# Engineering an Antibody Interface for a Helix-Turn-Helix Protein

The target was a helix-turn-helix domain-containing protein from Lachnospiraceae, or possibly one domain of it. Its site combined a helical surface with neighboring strands and a connecting loop.

Target sequence: MPQTSHPISSDQEHAVLTVLSVADVAEYLCVGKNRVYELLNTGKLKGFRIGVAWKISQVALEAYILDASKL

Starting antibody Fv: VH: EVQLQQSGPELVQPGASVKISCKTSGYIFTDDAVHWVKQSHGKSLEWIGGILFNNGYTSYKQSFKDKATLTVDKSSSTAYMELNSLTSEDSAVYYCATERKEYWGQGTLVTVSA VL: DILLTQSPAILSVSPGERVSFSCRASQSVGNELHWFQQRINGSPRLLIEYTSTLQSGIPSRFSGSGSGTDFTLTINSVESEDIADYYCQQSVGDYWTFGSGTKLEIK

Structure prediction before any mutation:
């Protein structure tokens, strides 16, 4: 379709690099927040800090789910 | 279980510095942030700042940037707060707490004598 | 900075009564509003996290509600052990802000 011919702006237009808090991830995964902290601290879930607060990109959460879902 | 043990009370003179320790023990996430909170007598809780145990990165409330210095020693699982240039306005109980807010130290009373 | 305003400053009730604590934020904090209890000579104790999540070991008579800027902590039947100061706290961003507190007295 012609609308999909916006290749440069699709990543900008989709600026859907959603950044999640620990609480957001806990709700999404249906687990307690301490489980999310364990995943972050062990590196199984990739996160980053803004100041002293954990942040998680939705891409990183999806990568975790894909990896954990394999065998 | 998980414990945050703070150093004992301090009686200090104006102009001096004090260093408060907060030792964590038990099954806790030592890579979490540790937060510090001030409570003056009869007043509310006031956030001072936080520090990442893993790399020592700090974030401070603006009013405390020139008053408090937060450090950590990962090998002893201990966080520290140094308060400098003490005045009577610094007399308070100081708490450490984990990032998850579930665990708090018992508090350290600092009294700055006139 | 986000300002948290707690009202009233003092609540005085009889045992068994229902009591509600109010916390109002100067701007939206989403659901990142938490409640603490502090007994005389005690450390703060987390009661409710993320508006309504009751913490392990906290009696079920405690509950939390609200969203955005207006939040409520409720004790549905006050007991004498509930004599304490109660604080709301927000954690949006990378810093904490506490409310001024509400003192609960039992008649």

Numbering is sequential within each chain. Antibody residues are marked heavy or light, and unmarked residues belong to the target. All structures were modeled, so every effect on binding is a prediction.

Initially, heavy Glu99 formed a salt bridge with target Arg49 and rested against Tyr37, while heavy Leu52 lay against Arg49 and Val52. Light Glu49 paired with Lys33, and light Tyr50 covered Ala23.

## The helix bearing target Tyr37

Variant 1 combined heavy D32Y with light N31R, and predicted affinity increased. Heavy Tyr32 gave up the aspartate's hydrogen bond to Asn41 and only grazed Arg49, but the backbones of heavy Thr30 and Asp31 now bonded to Asn41. Heavy Phe29 met Tyr37, heavy Glu102 lost its bond to Asn34, and light Arg31 just reached Glu27. Neither substitution could be credited alone. Both entered the reference, the best design so far and the parent of each new variant.

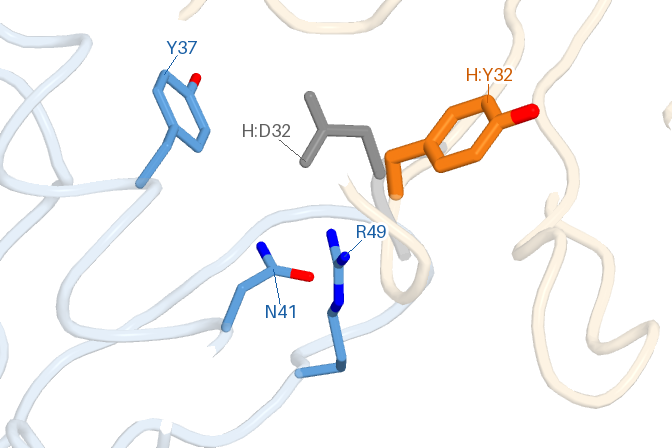
Heavy D32Y near target Tyr37, Asn41 and Arg49, with the old side chain gray, the new one orange and target residues blue. Each close-up shows one of several predicted models, with close polar atoms joined by dashes; some don't hold up in repeat predictions, and the text doesn't count them.

Variant 2, heavy D31W and R100E, scored above the reference and replaced it. Heavy Trp31 exchanged a salt bridge to Arg49 for broad contact with Tyr37, Glu38 and Asn41, a surface that heavy Phe29 vacated. Heavy Arg100 had held a positive charge near Lys33, and glutamate turned that likely repulsion into a salt bridge. Heavy Tyr32 also settled against Tyr37 and hydrogen-bonded to Asn34.

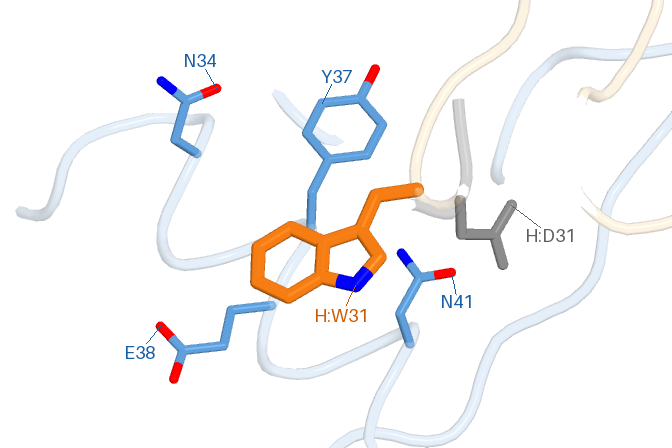
Heavy D31W beside target Asn34, Tyr37, Glu38 and Asn41, with the old binder laid onto the new pose.

Variant 3 carried heavy W31H and L52E with light R31G and was strongly disfavored by the calculation. No reliable complex emerged, so only the former contacts offered clues. Histidine had less surface for the helix, glutamate put a charge where leucine had met nonpolar Val52, and glycine could not keep the salt bridge that light Arg31 by then made with Glu27.

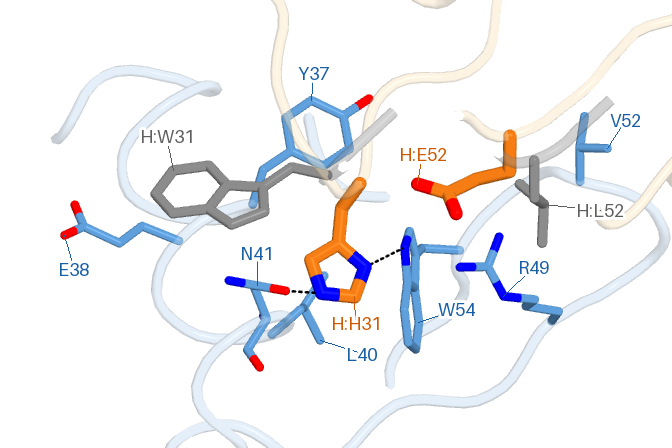
Heavy W31H and L52E with target residues including Tyr37, Asn41, Arg49 and Val52.

With heavy Y32T, Y57S and E99Y in variant 4, predicted affinity decreased sharply, and the antibody's placement was uncertain. The substitutions removed rings that had lain against Tyr37 and Gly51, along with the carboxylate paired with Arg49. Any of these losses could have contributed.

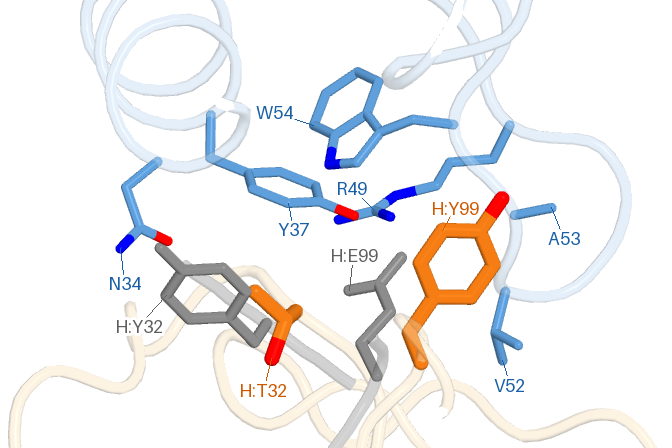
Heavy E99Y and Y32T with target residues including Asn34, Tyr37 and Arg49.

## Around target Val52 and Asp24

Variant 5 introduced heavy A33R, G50Y and L52R with light Y50L and scored far below the reference. Its binding arrangement could not be modeled with confidence. All three heavy positions had bordered Val52, so larger side chains, two of them charged, plausibly crowded this nonpolar spot. The ring covering Ala23 was also gone.

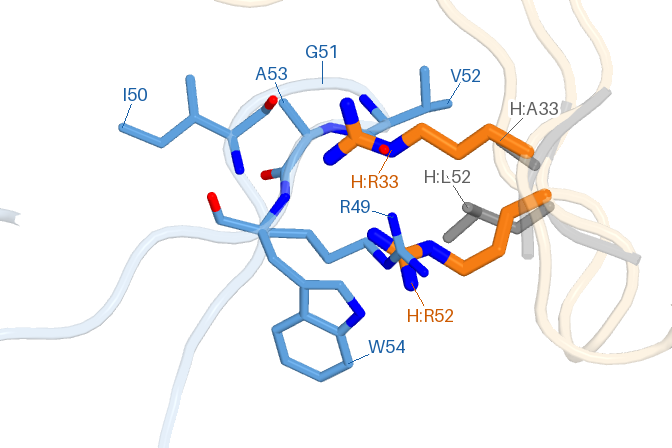
Heavy A33R and L52R near target Arg49 through Trp54, with the variant laid onto the earlier pose.

Variant 6, heavy E100G with light Y50R, was predicted to be highly damaging. Light Arg50 stayed against Ala23 and gained salt bridges to Asp24 and Glu27, although light Glu32 now sat near the like-charged Asp24. Heavy Gly100 offered just a backbone hydrogen bond to Lys33, where glutamate had engaged both Lys33 and Tyr37. The new ion pairs apparently could not offset the costs.

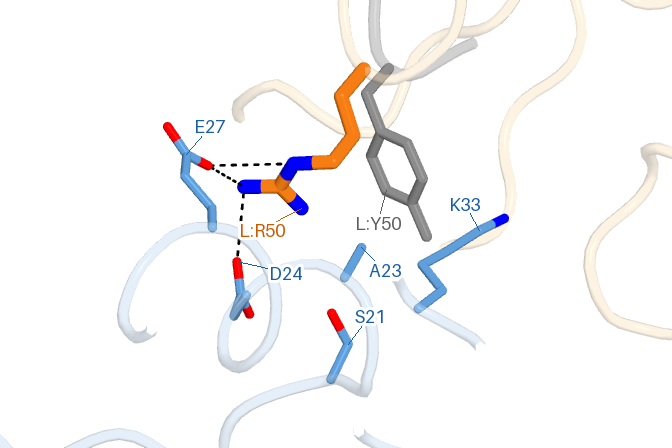
Light Y50R among target Ser21, Ala23, Asp24, Glu27 and Lys33.

Heavy L52Y, Y57L and E99Y joined light E49D in variant 7, which the calculation strongly disfavored. There was no dependable structure to inspect. As in variant 4, tyrosine at heavy position 99 removed an acidic partner of Arg49. The shorter light Asp49 may also have reached Lys33 poorly, and the other substitutions may have disturbed the fit around Gly51 and Val52.

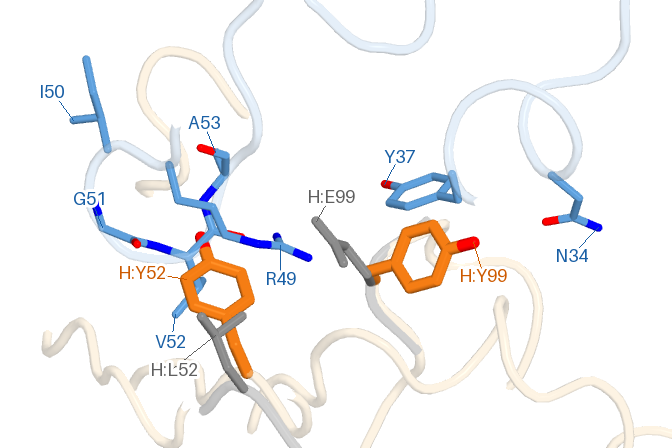
Heavy E99Y and L52Y near target Tyr37, Arg49 and Val52, with the variant laid onto the earlier pose.

Variant 8 paired heavy I51L with L52N, and predicted affinity decreased greatly. Heavy position 51 remained at the fringe of Val52, whereas heavy Asn52 kept contact with Arg49 but lost Val52. Replacing a hydrophobic side chain with a polar amide beside that valine seemed the likelier cause, though it was not tested alone.

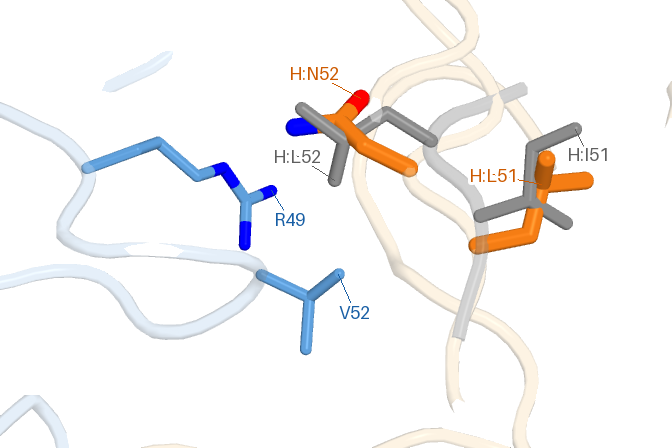
Heavy L52N and I51L beside target Arg49 and Val52.

Variant 9 combined heavy L52I and N54D with light E32Y and was predicted to be advantageous. Heavy Ile52, still hydrophobic, preserved the contacts with Arg49 and Val52, while heavy Asp54 stayed clear of the target. Light Glu32 had made no lasting contact, but tyrosine reached Ser21 and hydrogen-bonded to Asp24. A neutral donor probably suited this acidic patch better than another acid. All three substitutions were carried forward.

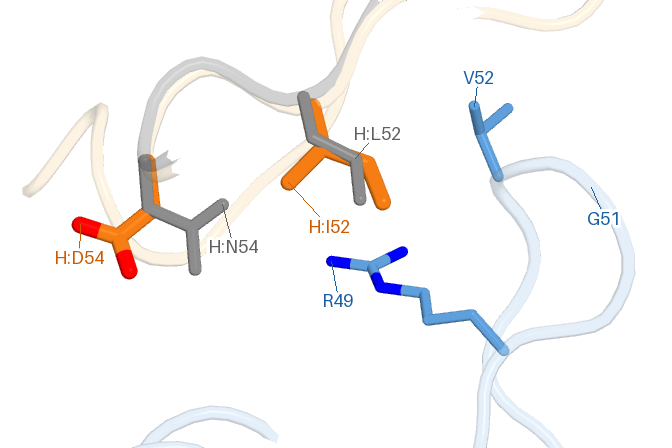
Heavy L52I and N54D near target Arg49, Gly51 and Val52.

## Target Asn41 and the loop at Gly51

Variant 10, heavy T30Q and W31K, scored far below the reference. Heavy Gln30 lost a marginal contact with Asn41. Heavy Lys31 still met Asn41 but no longer covered Tyr37 or Glu38, and heavy Glu99 lost its hydrogen bond to Tyr37. A slender, flexible chain appeared to be a poor replacement for the flat indole, even with acidic Glu38 nearby.

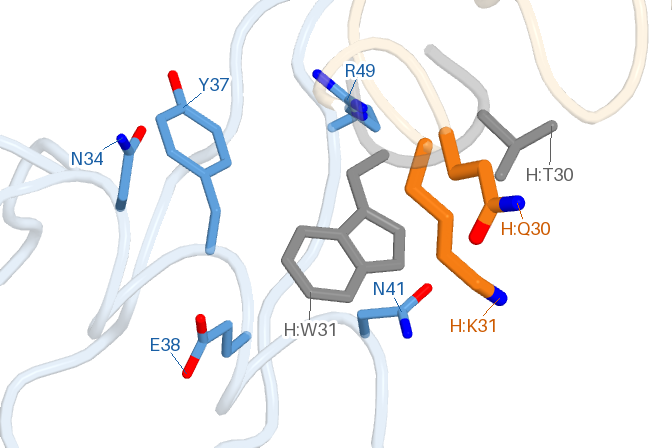
Heavy W31K and T30Q with target residues including Tyr37, Glu38 and Asn41.

In variant 11, heavy V34M accompanied light D94E, Y95P and W96Y, and predicted affinity increased. Light Asp94 had rested against Ile50, whereas the longer glutamate lay against Gly51 and hydrogen-bonded to the Val52 backbone. Light Tyr96 brushed Val52 and Ala53, while heavy Met34 and light Pro95 made no persistent contact. Better reach to the loop may have outweighed the loss of the backbone bond between heavy Trp31 and Arg49. This variant became the reference.

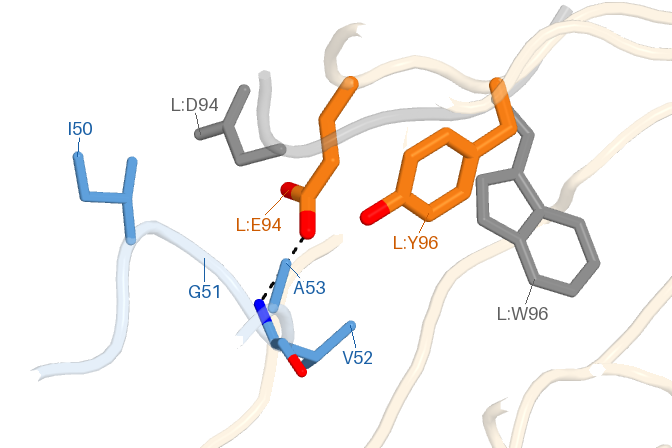
Light D94E and W96Y beside target Ile50, Gly51, Val52 and Ala53.

## The helical face and the interface rim

Variant 12 contained heavy W31T, E99W and E100I with light R31Y and was predicted to be severely damaging. Its orientation on the target was unresolved. It lacked the indole on the helix, the glutamates bonded to Tyr37, and the arginine that by then bridged Asp24 and Glu27. Bulky, uncharged side chains presumably could not replace those polar interactions.

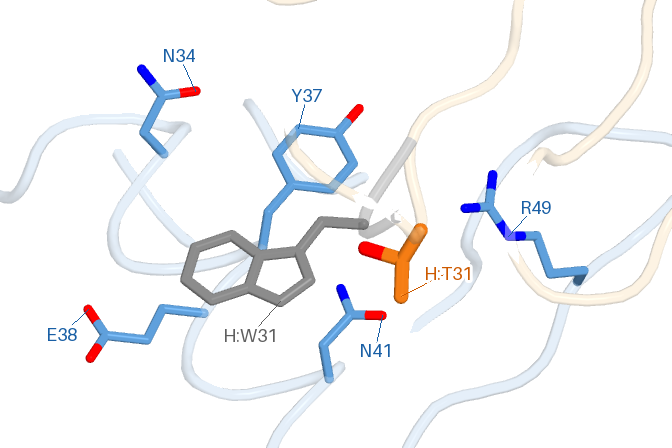
Heavy W31T near target Tyr37, Glu38 and Asn41, with the variant laid onto the earlier pose.

Variant 13, heavy W31G, Y32D, I52L and E99M, was strongly disfavored by the calculation. The antibody shifted, and heavy Gly31 made backbone bonds to Arg49 and Trp54 in place of the helix contacts. Heavy Asp32 bonded to Tyr37 instead of Asn34, while heavy Leu52 matched the contacts of isoleucine. Heavy Met99 lay along the helix but could not pair with Arg49, and heavy Glu100 left Lys33. The new contacts seemed inadequate compensation.

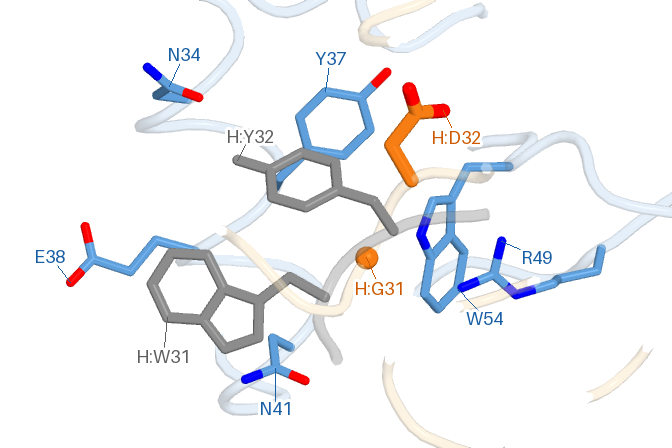
Heavy W31G and Y32D with target residues including Asn34, Tyr37, Arg49 and Trp54.

Light T51A and G93T, in variant 14, were predicted to be tolerated, scoring about level with the reference. Neither position engaged the target steadily before or after, which probably explained the indifference. The reference was kept.

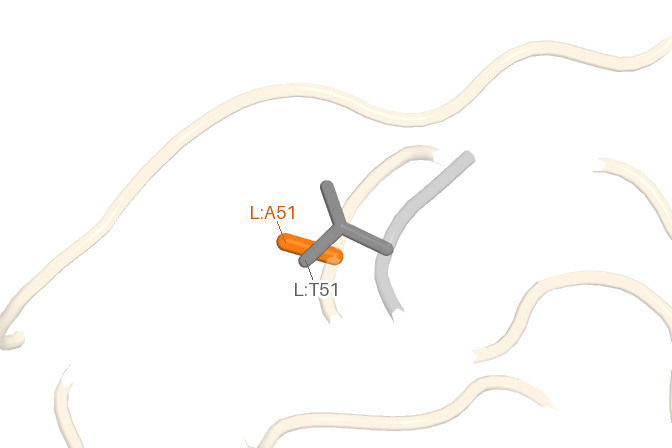
Light T51A, with no target residue close enough to be drawn.

Variant 15 brought together heavy Y32D, Y57K and E99L with light Y32F, and predicted affinity decreased steeply. In a shifted complex, heavy Asp32 and Leu99 still met Tyr37, but their predecessors' links to Asn34 and Arg49 were gone. Heavy Lys57 left Gly51, and heavy Glu100 drew away from Lys33 and Tyr37. Light Phe32, lacking the hydroxyl that had bonded to Asp24, merely skimmed Lys55. No single loss could be blamed.

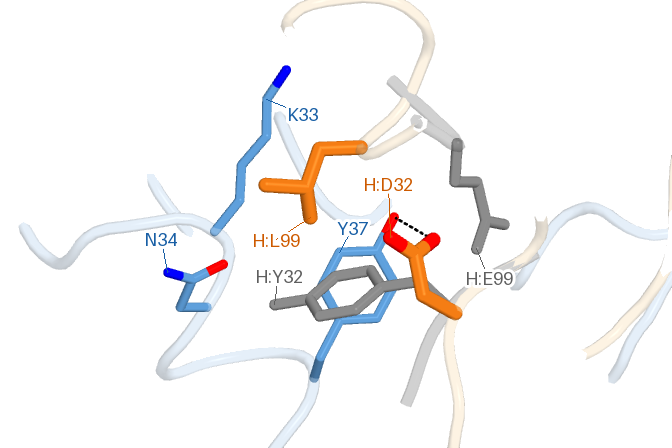
Heavy E99L and Y32D near target Lys33, Asn34 and Tyr37, with the old binder laid onto the new pose.

Variant 16, heavy W31G with light Y96W, scored below the reference. Heavy Gly31 again made backbone bonds to Arg49 and Trp54 while surrendering the indole's contacts, and heavy Glu102 lost a salt bridge to Lys33. Light Trp96 gave up only faint contact with the loop region. A new backbone bond from heavy Thr30 to Asn41 may have softened the penalty.

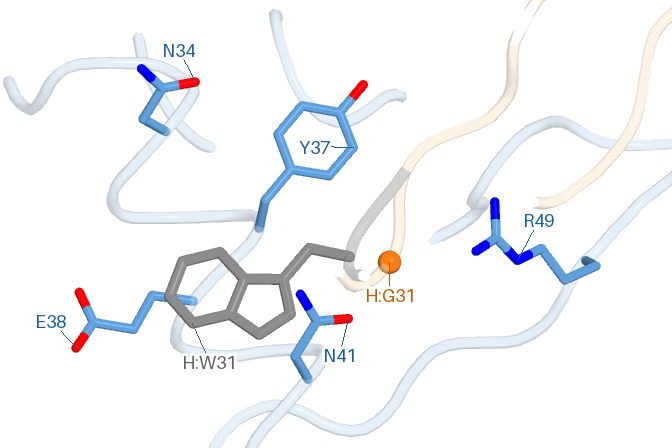
Heavy W31G beside target Asn34, Tyr37, Glu38, Asn41 and Arg49.

Heavy Y32W and E100H with light Y50D made variant 17, which was predicted to be very damaging. Heavy Trp32 stayed against Tyr37 but lost the hydrogen bond to Asn34. Heavy His100 preserved the contacts with Lys33 and Tyr37, though without a negative charge. Light Asp50 abandoned Ala23 and placed its carboxylate near Asp24, so repulsion was a plausible contributor.

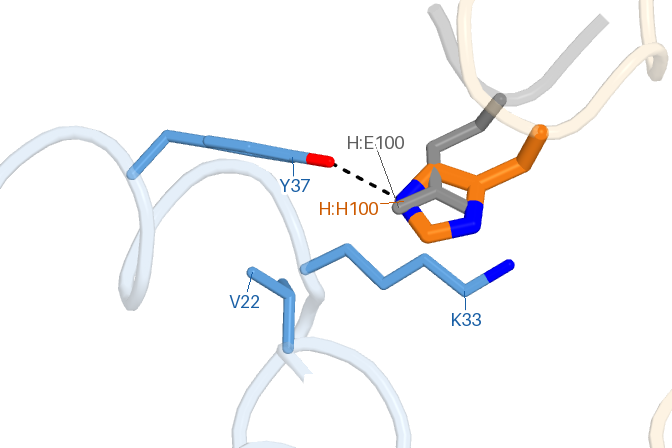
Heavy E100H near target Val22, Lys33 and Tyr37.

Variant 18, heavy K101F with light V92Y, left predicted affinity essentially unchanged and was not adopted. Neither new ring found a steady partner. A glancing contact between light Val92 and Lys55 disappeared, as did the hydrogen bond from heavy Glu99 to Tyr37, suggesting that this bond was not decisive by itself.

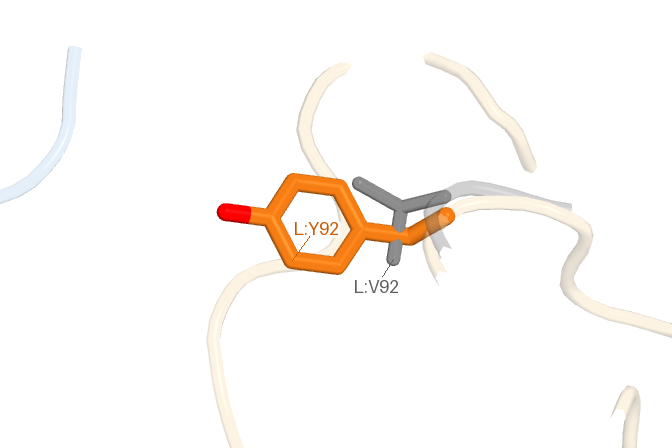
Light V92Y, with no target residue near enough to be shown.

## The interface as a whole

Variant 11 was the best design overall. It accumulated the substitutions of variants 1, 2, 9 and 11, scored far above the starting antibody, and had a confidently predicted interface.

Final sequence: VH: EVQLQQSGPELVQPGASVKISCKTSGYIFTWYAMHWVKQSHGKSLEWIGGIIFDNGYTSYKQSFKDKATLTVDKSSSTAYMELNSLTSEDSAVYYCATEEKEYWGQGTLVTVSA VL: DILLTQSPAILSVSPGERVSFSCRASQSVGRYLHWFQQRINGSPRLLIEYTSTLQSGIPSRFSGSGSGTDFTLTINSVESEDIADYYCQQSVGEPYTFGSGTKLEIK

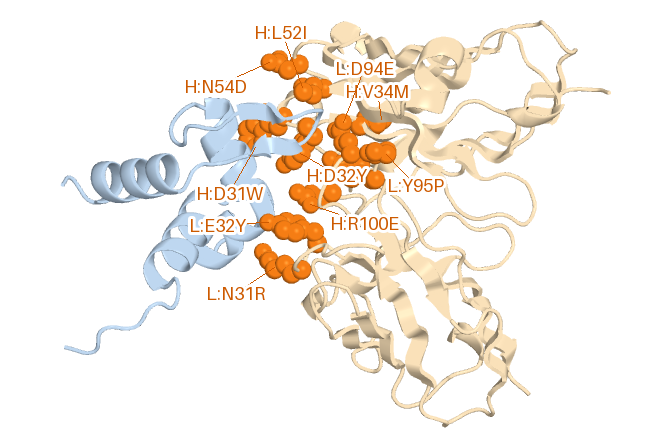
The whole final complex, with the target pale blue, the binder pale orange and side chains that differ from the start shown as orange spheres.

Because substitutions came in groups, the preferences at individual positions remained inferences. On the Tyr37 helix, the predictions favored aromatic coverage from heavy Trp31 and Tyr32, the latter also bonding to Asn34. They favored acids facing the target's basic residues: heavy Glu99 at Arg49, and heavy Glu100, heavy Glu102 and light Glu49 around Lys33. The acidic patch at Asp24 and Glu27 suited a cation and a hydrogen-bond donor, light Arg31 and Tyr32, with light Tyr50 covering Ala23. At the Gly51 and Val52 loop, the preferred set was a small heavy Ala33, a branched hydrophobic residue at heavy position 52, an aromatic heavy Tyr57, and a light Glu94 long enough to reach the backbone.

The predictions disfavored designs that shrank heavy Trp31, removed the acids at heavy positions 99 or 100, brought polar or oversized side chains to heavy positions 33 and 52, or set a negative charge beside target Asp24.